User: The target is methylated-DNA--[protein]-cysteine S-methyltransferase from Candidatus Paracaedibacteraceae.

Target sequence: MILNVIPKKKFDVTYAEQKKGLFSFGLYGVVEIHYTDDVLHRLAPAADQDCPPMPIFQKIVASGTDFQAEVWQYLLSVKQGETCSYSDVATAIGRPKAYRAVGQAVGANPVGILIPCHRILAKNQAIGGFAWGVDLKRKWLSIENI

Starting minibinder: MSKKEKKKKKKQKEAKKLFKEYKKELKENPDEFDLNKLYKLKYYINEDLPPDEEATEDFLEEIAIFIFVVAQKIQELENQ

A model of the two together, with the target as the first chain:
Amino acid sequence: MILNVIPKKKFDVTYAEQKKGLFSFGLYGVVEIHYTDDVLHRLAPAADQDCPPMPIFQKIVASGTDFQAEVWQYLLSVKQGETCSYSDVATAIGRPKAYRAVGQAVGANPVGILIPCHRILAKNQAIGGFAWGVDLKRKWLSIENI
Amino acid sequence: MSKKEKKKKKKQKEAKKLFKEYKKELKENPDEFDLNKLYKLKYYINEDLPPDEEATEDFLEEIAIFIFVVAQKIQELENQ
């Protein structure tokens, strides 16, 4: 998966006419995606319903800051079956004291599942929090044998 | 203690109290948080809680988790 993060003004001009669709993403369930041709911009969970399988994407283009890009790029390196902590993220990007900024960047993740913000756990492998609910986070981690 | 230090500690105490209340409320009643309330909460956490250099690692993790959920919820609502 290739991730390219660009400034918002350039993103809005370049990708002004995105398509939106509901797709089945295997065991993760139904997702809503925003995309342009073969480039993915957004992925979020959606209500269960009949829909076609999600297309294969090899590239993500999103808007964000350089700091967000570093955080999201690190998350891409956290493979299925692996987890990390907020401290691991902060240390990996060379900003070990930047807990608030890391939390904010992780929460701004535009492409759930593929940029695996659900693989960040709290101390002692506690589930932590999740805007789509901790039950969904547990489901995604369980699919990944965690 | 100087006047500046006393004012800073009072703000931090109030912020920690509100943080505890908002953690409980967001967990129990997340749908009662509209965009305006979420942005105010994000501002409050960033401005009034102790800076990263002054907090314990356990508290920093609590803040990061909470900010993650708030920021993710803001993004979800802005893309609806």
């Amino acid at each position: 998966m290739i991730l390219n993060v660009i400034p918002k003004k350039k993103f809005d001009v370049t990708y002004a006419e995105q398509k939106k669709g509901l797709f089945s993403f295997g065991l993760y369930g139904v997702v809503e995606i925003h995309y342009t041709d073969d480039v993915l911009h957004r992925l979020a969970p959606a209500a269960d319903q009949d829909c076609p399988p999600m297309p294969i994407f090899q590239k993500i283009v999103a808007s964000g800051t350089d700091f967000q890009a570093e955080v999201w790029q690190y998350l891409l390196s956290v493979k299925q079956g692996e987890t990390c902590s907020y401290s691991d993220v902060a240390t990996a990007i060379g900003r070990p004291k930047a807990y608030r900024a890391v939390g904010q960047a992780v929460g701004a993740n535009p492409v759930g599942i593929l940029i695996p913000c659900h693989r960040i756990l709290a101390k002692n492998q506690a589930i932590g929090g999740f805007a789509w609910g901790v039950d969904l986070k547990r489901k995604w981690l369980s699919i990944e044998n965690i | 203690m100087s006047k500046k230090e006393k004012k800073k500690k009072k703000k931090q105490k109030e912020a920690k109290k509100l943080f505890k209340e908002y953690k409980k409320e967001l967990k129990e009643n997340p749908d009662e948080f509209d965009l305006n309330k979420l942005y105010k909460l994000k501002y409050y956490i960033n401005e009034d809680l102790p800076p990263d250099e002054e907090a314990t690692e356990d508290f920093l993790e609590e803040i990061a988790i909470f900010i993650f959920v708030v920021a993710q919820k803001i993004q979800e609502l802005e893309n609806q």

How does the binder sit?

Advisor: Its third helix lies along the target, running from target Y99 and K123, past G103 and G107, to W132 and R42. The loop before that helix reaches target R100. All structures and binding changes here come from computational modelling rather than measurement.

User: Is the binder worse after the mutations E57V and L60K?

Advisor: Yes, it is predicted to bind far worse. Early in helix 3, binder L60 packs against target Y99, which E57 only grazes. The variant has no reliable pose. Putting a charge against that aromatic ring may be costly, but either mutation could be responsible.

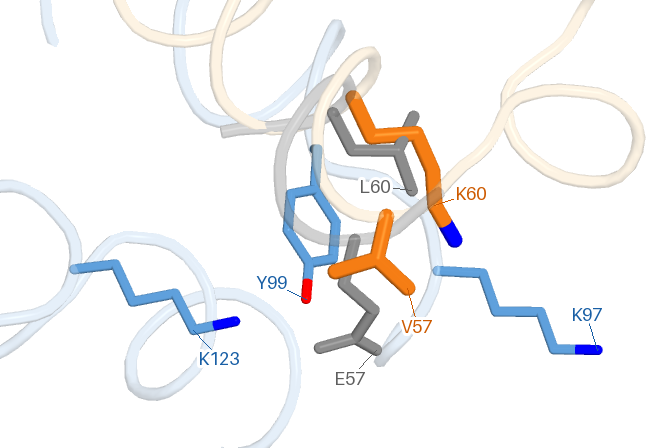
E57V and L60K near target K97, Y99 and K123, with old side chains gray, new ones orange and target residues blue. Each close-up shows one of several predicted models, with close polar atoms joined by dashes; the discussion ignores those that don't recur across predictions.

User: What happens to binding with P50Y and D58W?

Advisor: Predicted binding gets much weaker. The backbone of binder loop residue P50 hydrogen-bonds to target R100, and D58 in helix 3 forms a salt bridge with target K123. With two bulky aromatics there, the model finds no convincing placement. Lost loop rigidity or lost charge could explain it.

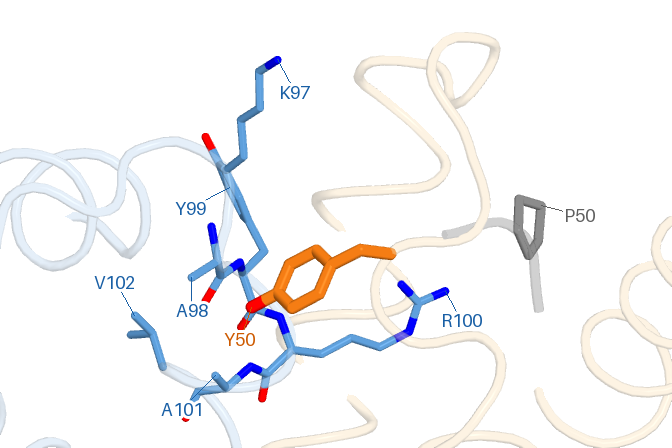
P50Y, overlaid on the earlier pose, near target Y99 and R100.

User: Does the binder bind better with V69S?

Advisor: No, far worse in the prediction. Binder V69, in helix 3, rests on target G129 and F130. Serine leaves the pose uncertain, probably because a small polar group covers that patch poorly.

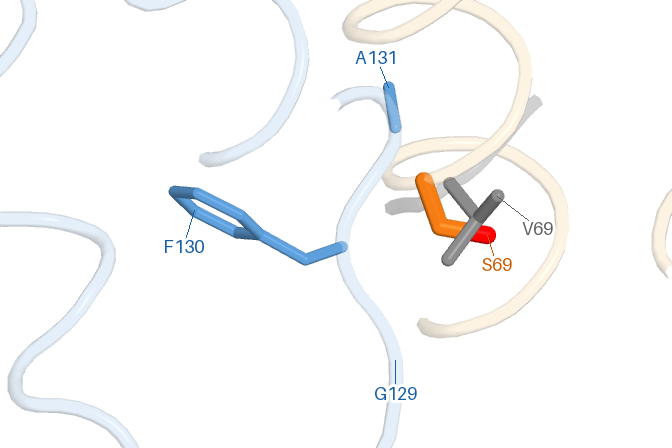
V69S, overlaid on the earlier pose, near target G129, F130 and A131.

User: Does I65P make it a better binder?

Advisor: Yes, it is predicted to, and this variant becomes the working design. In helix 3, isoleucine touches target Y86 and G128, whereas proline touches Y86 and A122. Binder Q72 also reaches target F130, though E61 loses its hydrogen bond to the target K123 backbone. Proline usually strains a helix, but its compact ring may fit better here.

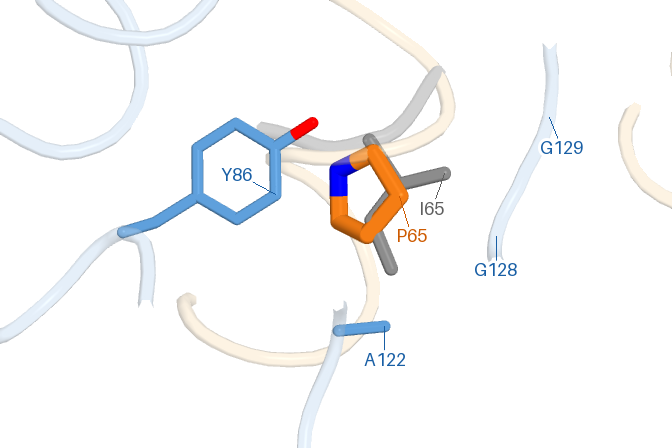
I65P near target Y86, A122 and G128.

User: Do D52S and Q75K reduce the binder's hold?

Advisor: Yes, the predicted hold is greatly reduced. Binder loop residue D52 forms a salt bridge with target R100 and hydrogen-bonds to the backbone of Y99 and R100. Q75, late in helix 3, bonds to the backbone of target A108 and N109. The variant lacks a dependable pose, perhaps because both polar anchors change together.

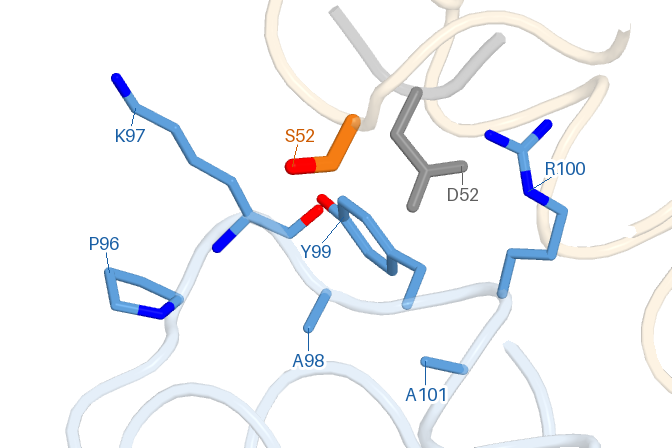
D52S near target K97, Y99 and R100.

User: A64L with F68W: gain, loss, or wash?

Advisor: A large predicted loss, with no trustworthy pose. In helix 3, binder A64 sits against target Y86 and Y99, while F68 contacts target Y86, V106, G107, C117 and F130. Both replacements are bigger, so crowding is plausible at either site.

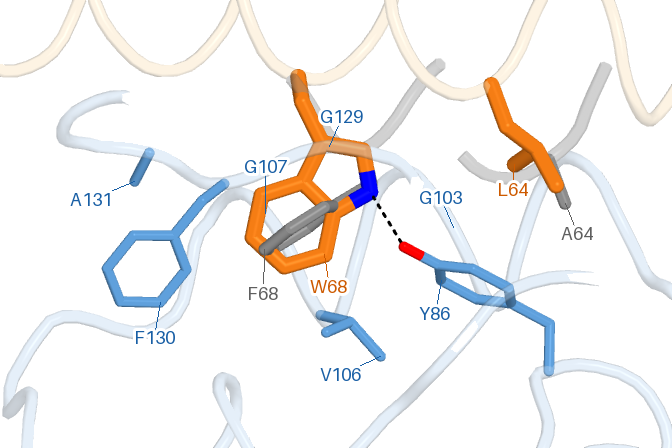
A64L and F68W near target Y86, V106, G107 and F130.

User: Is it worse than the working design after I45A and A64D?

Advisor: Yes, it is expected to bind much worse, and its placement is unresolved. Binder I45, in helix 2, packs on target R100 and hydrogen-bonds to it through the backbone. Alanine offers less packing, while aspartate at 64 would put a charge against the target's two tyrosines. Either could hurt.

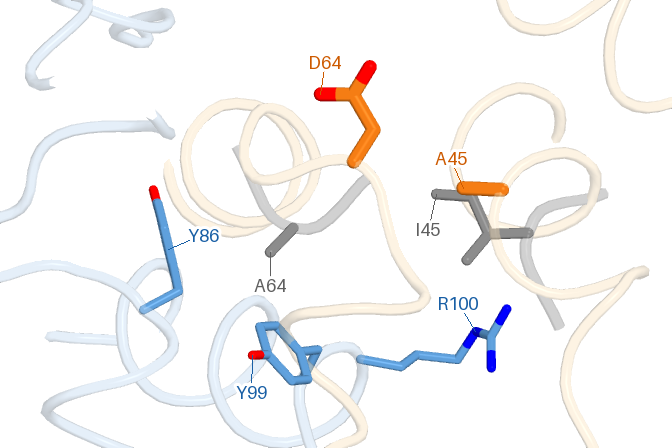
I45A and A64D, overlaid on the earlier pose, near target Y86, Y99 and R100.

User: What happens with Q72D?

Advisor: Modelled binding weakens sharply. Binder Q72, in helix 3, lies against target G107, F130, A131 and W132 and hydrogen-bonds to the A131 backbone. Aspartate is shorter, charged and lacks glutamine's hydrogen-bond donor, which may be why no clear pose emerges.

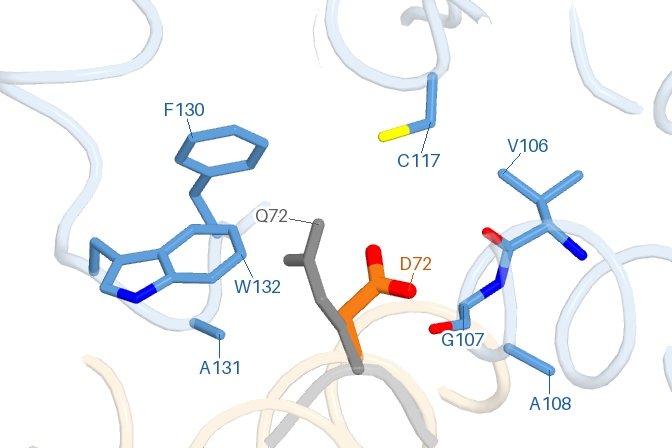
Q72D, overlaid on the earlier pose, near target F130, A131 and W132.

User: Does it bind better with A55L and F68M?

Advisor: Yes, better by prediction, so both carry forward. Binder loop residue 55 goes from no steady contact to brushing target R100. Methionine at 68 keeps target Y86, V106 and G107, adds G103, and leaves C117 and F130. Binder E76 gains a salt bridge with target R42, while D52 and E76 lose hydrogen bonds. Methionine's flexibility may help, but neither mutation is tested alone.

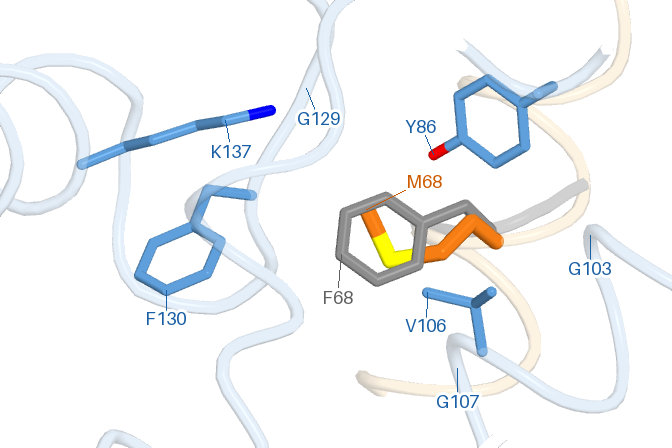
F68M near target Y86, G103, V106 and G107.

User: Do K27E and Y39K make it a better binder?

Advisor: Yes, the model favors them, and both join the working design. These positions, in binder helices 1 and 2, make no steady target contact before or after, and binder I45 stops packing on target R100. The contacts don't explain the gain.

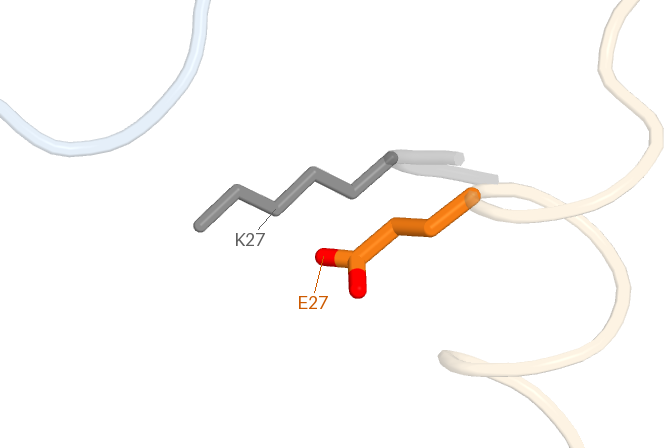
K27E, with no target residue close enough to draw.

User: Does A71N loosen the hold?

Advisor: No, the predicted hold is about the same, so alanine stays. Both side chains pack from helix 3 onto target Q104 and G107. Asparagine adds a hydrogen bond to the Q104 backbone, which may only repay the cost of shedding water.

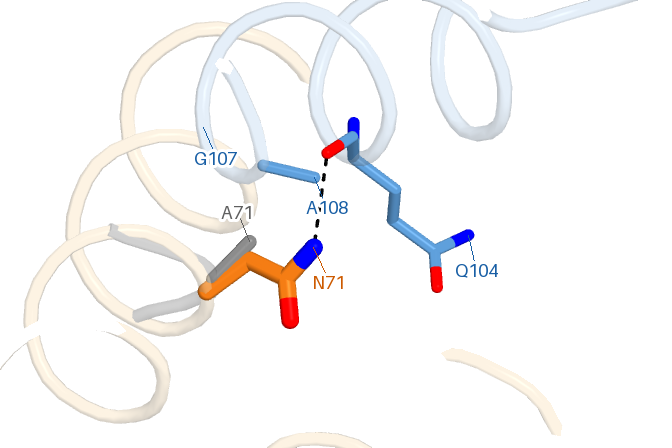
A71N near target Q104, G107 and A108.

User: Y44F: gain, loss, or wash?

Advisor: A predicted wash, so it isn't kept. Neither ring at this helix 2 position steadily touches the target, so the hydroxyl seems dispensable, although binder I45 regains its packing on target R100.

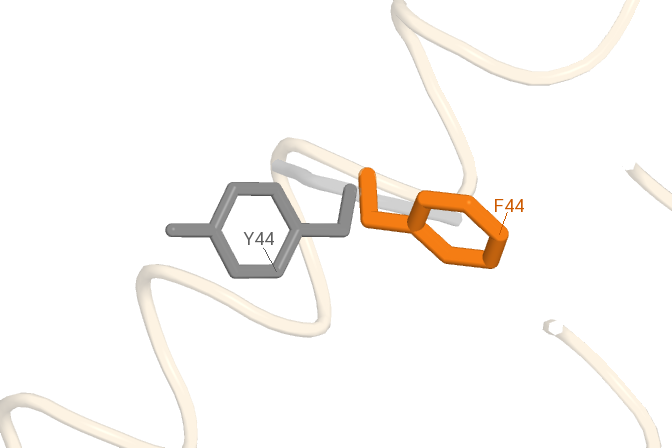
Y44F, with no target residue close enough to draw.

User: Is the binder worse after D52K?

Advisor: Yes, its computed binding is far worse. The loop aspartate pairs with target R100, whereas lysine makes no steady contact and would probably be repelled by the arginine. A new salt bridge between binder E57 and target K97 doesn't compensate.

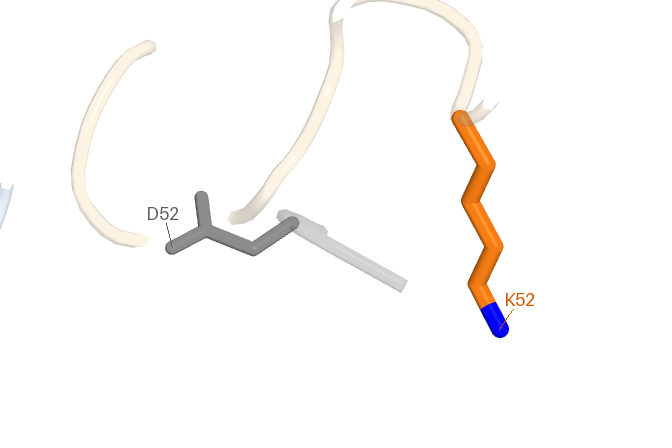
D52K, with the old binder overlaid on the new pose and no target residue close enough to draw.

User: What happens with K8L?

Advisor: Predicted binding is roughly unchanged, and the working design stands. Neither residue at this helix 1 position engages the target. Binder I45 picks up packing on target R100, and Q75 a hydrogen bond to the target N109 backbone, without evident benefit.

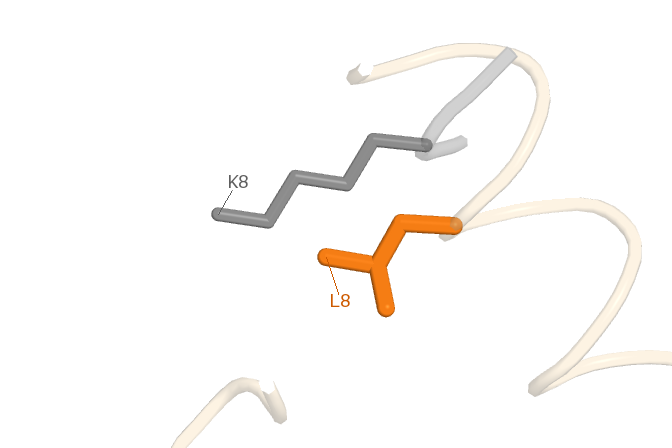
K8L, with the old binder overlaid on the new pose and no target residue close enough to draw.

User: Does it bind better with L49Y?

Advisor: No, the prediction is much worse. Binder L49, in the loop, only skims target R100, while tyrosine hydrogen-bonds to it through its backbone. That doesn't account for the drop, though the larger ring might disturb the loop.

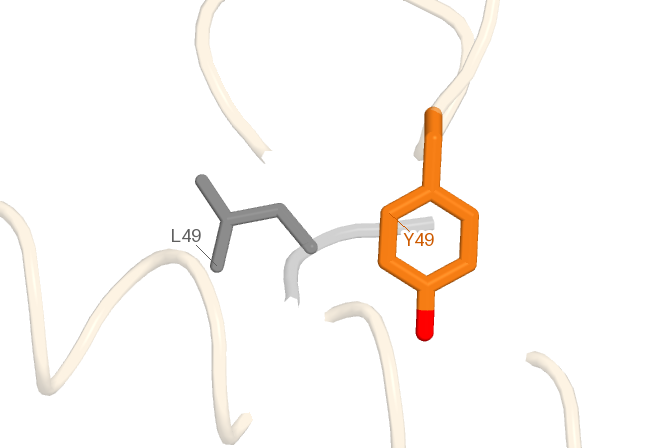
L49Y, with the old binder overlaid on the new pose and no target residue close enough to draw.

User: Does P65L make it a better binder?

Advisor: No, a worse one in the model, so proline stays. Leucine keeps target Y86 but trades A122 for G128, resembling the original isoleucine. Binder Q72 loses target F130, and E57 replaces D58 as the partner of target K123. Both branched side chains may seat the helix less well than proline.

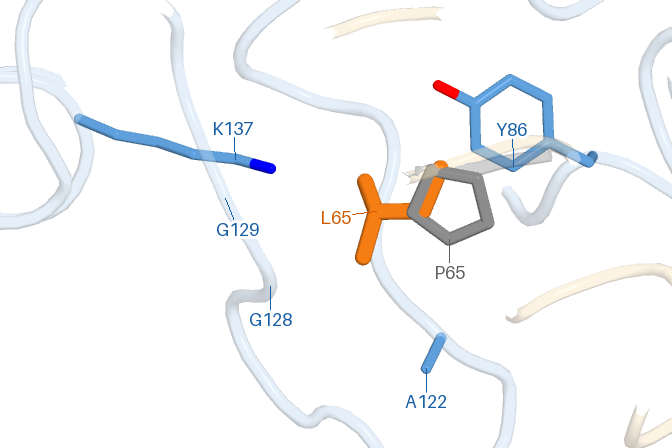
P65L near target Y86, A122 and G128.

User: Does Q12E reduce the hold?

Advisor: No, the predicted hold becomes firmer, and the mutation enters the working design. Neither residue at this helix 1 position has a steady target contact. Glutamate might stabilize the lysine-rich helix, but the contacts offer no explanation.

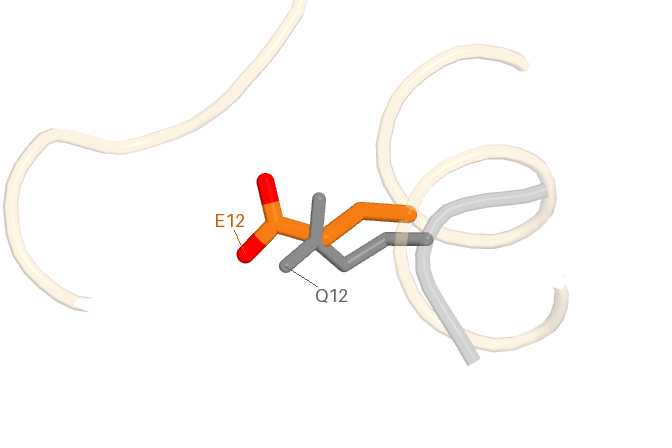
Q12E, with no target residue close enough to draw.

User: E57W with A64R: gain, loss, or wash?

Advisor: A heavy predicted loss. Binder E57 now hydrogen-bonds to target S87 and Y99, while tryptophan only packs on Y99 and K123. Arginine at 64 keeps target Y86 but loses Y99, and binder D58 loses its salt bridge to target K123. Added bulk may shift helix 3, though the two effects can't be separated.

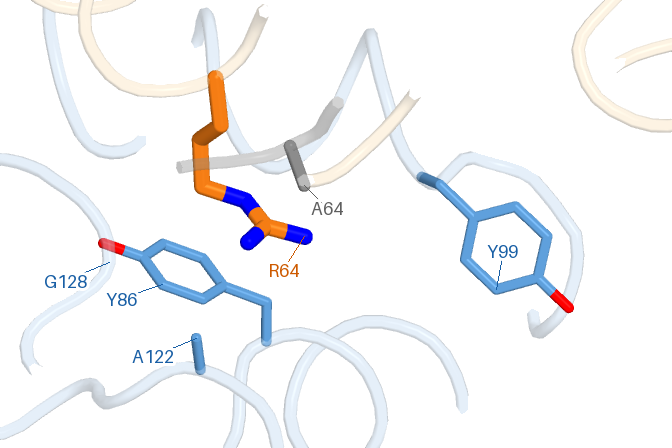
A64R near target Y86, Y99 and A122.

User: Which design is best overall?

Advisor: The one carrying Q12E, K27E, Y39K, A55L, I65P and F68M. It is predicted to bind far better than the start, with a confidently modelled interface.

Final sequence: MSKKEKKKKKKEKEAKKLFKEYKKELEENPDEFDLNKLKKLKYYINEDLPPDEELTEDFLEEIAPFIMVVAQKIQELENQ

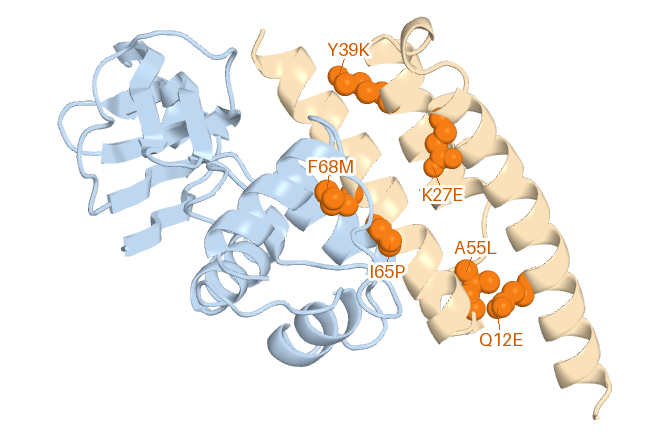
The final complex, with the target pale blue, the binder pale orange and side chains that differ from the start as orange spheres.

User: What does this target want from a binder?

Advisor: The predictions favor a helix with a closely fitting, largely nonpolar face. Binder L60 and A64 meet target Y99, P65 meets Y86, I67 and M68 cover the G103 region, and V69 rests on G129 and F130. Proline outperforms isoleucine and leucine at 65, while position 71 accepts alanine or asparagine.

Around that face, they favor acidic binder residues opposite the target's basic ones: D52 with R100, D58 with K123 and E76 with R42. Binder E57 supplies hydrogen bonds to target S87 and Y99, and Q72 and Q75 bond to the target backbone.

They disfavor lysine at binder position 52, serine at 69, aspartate at 72 and tyrosine at 49. Larger or charged residues at 64 also look risky, although each appears only alongside another mutation.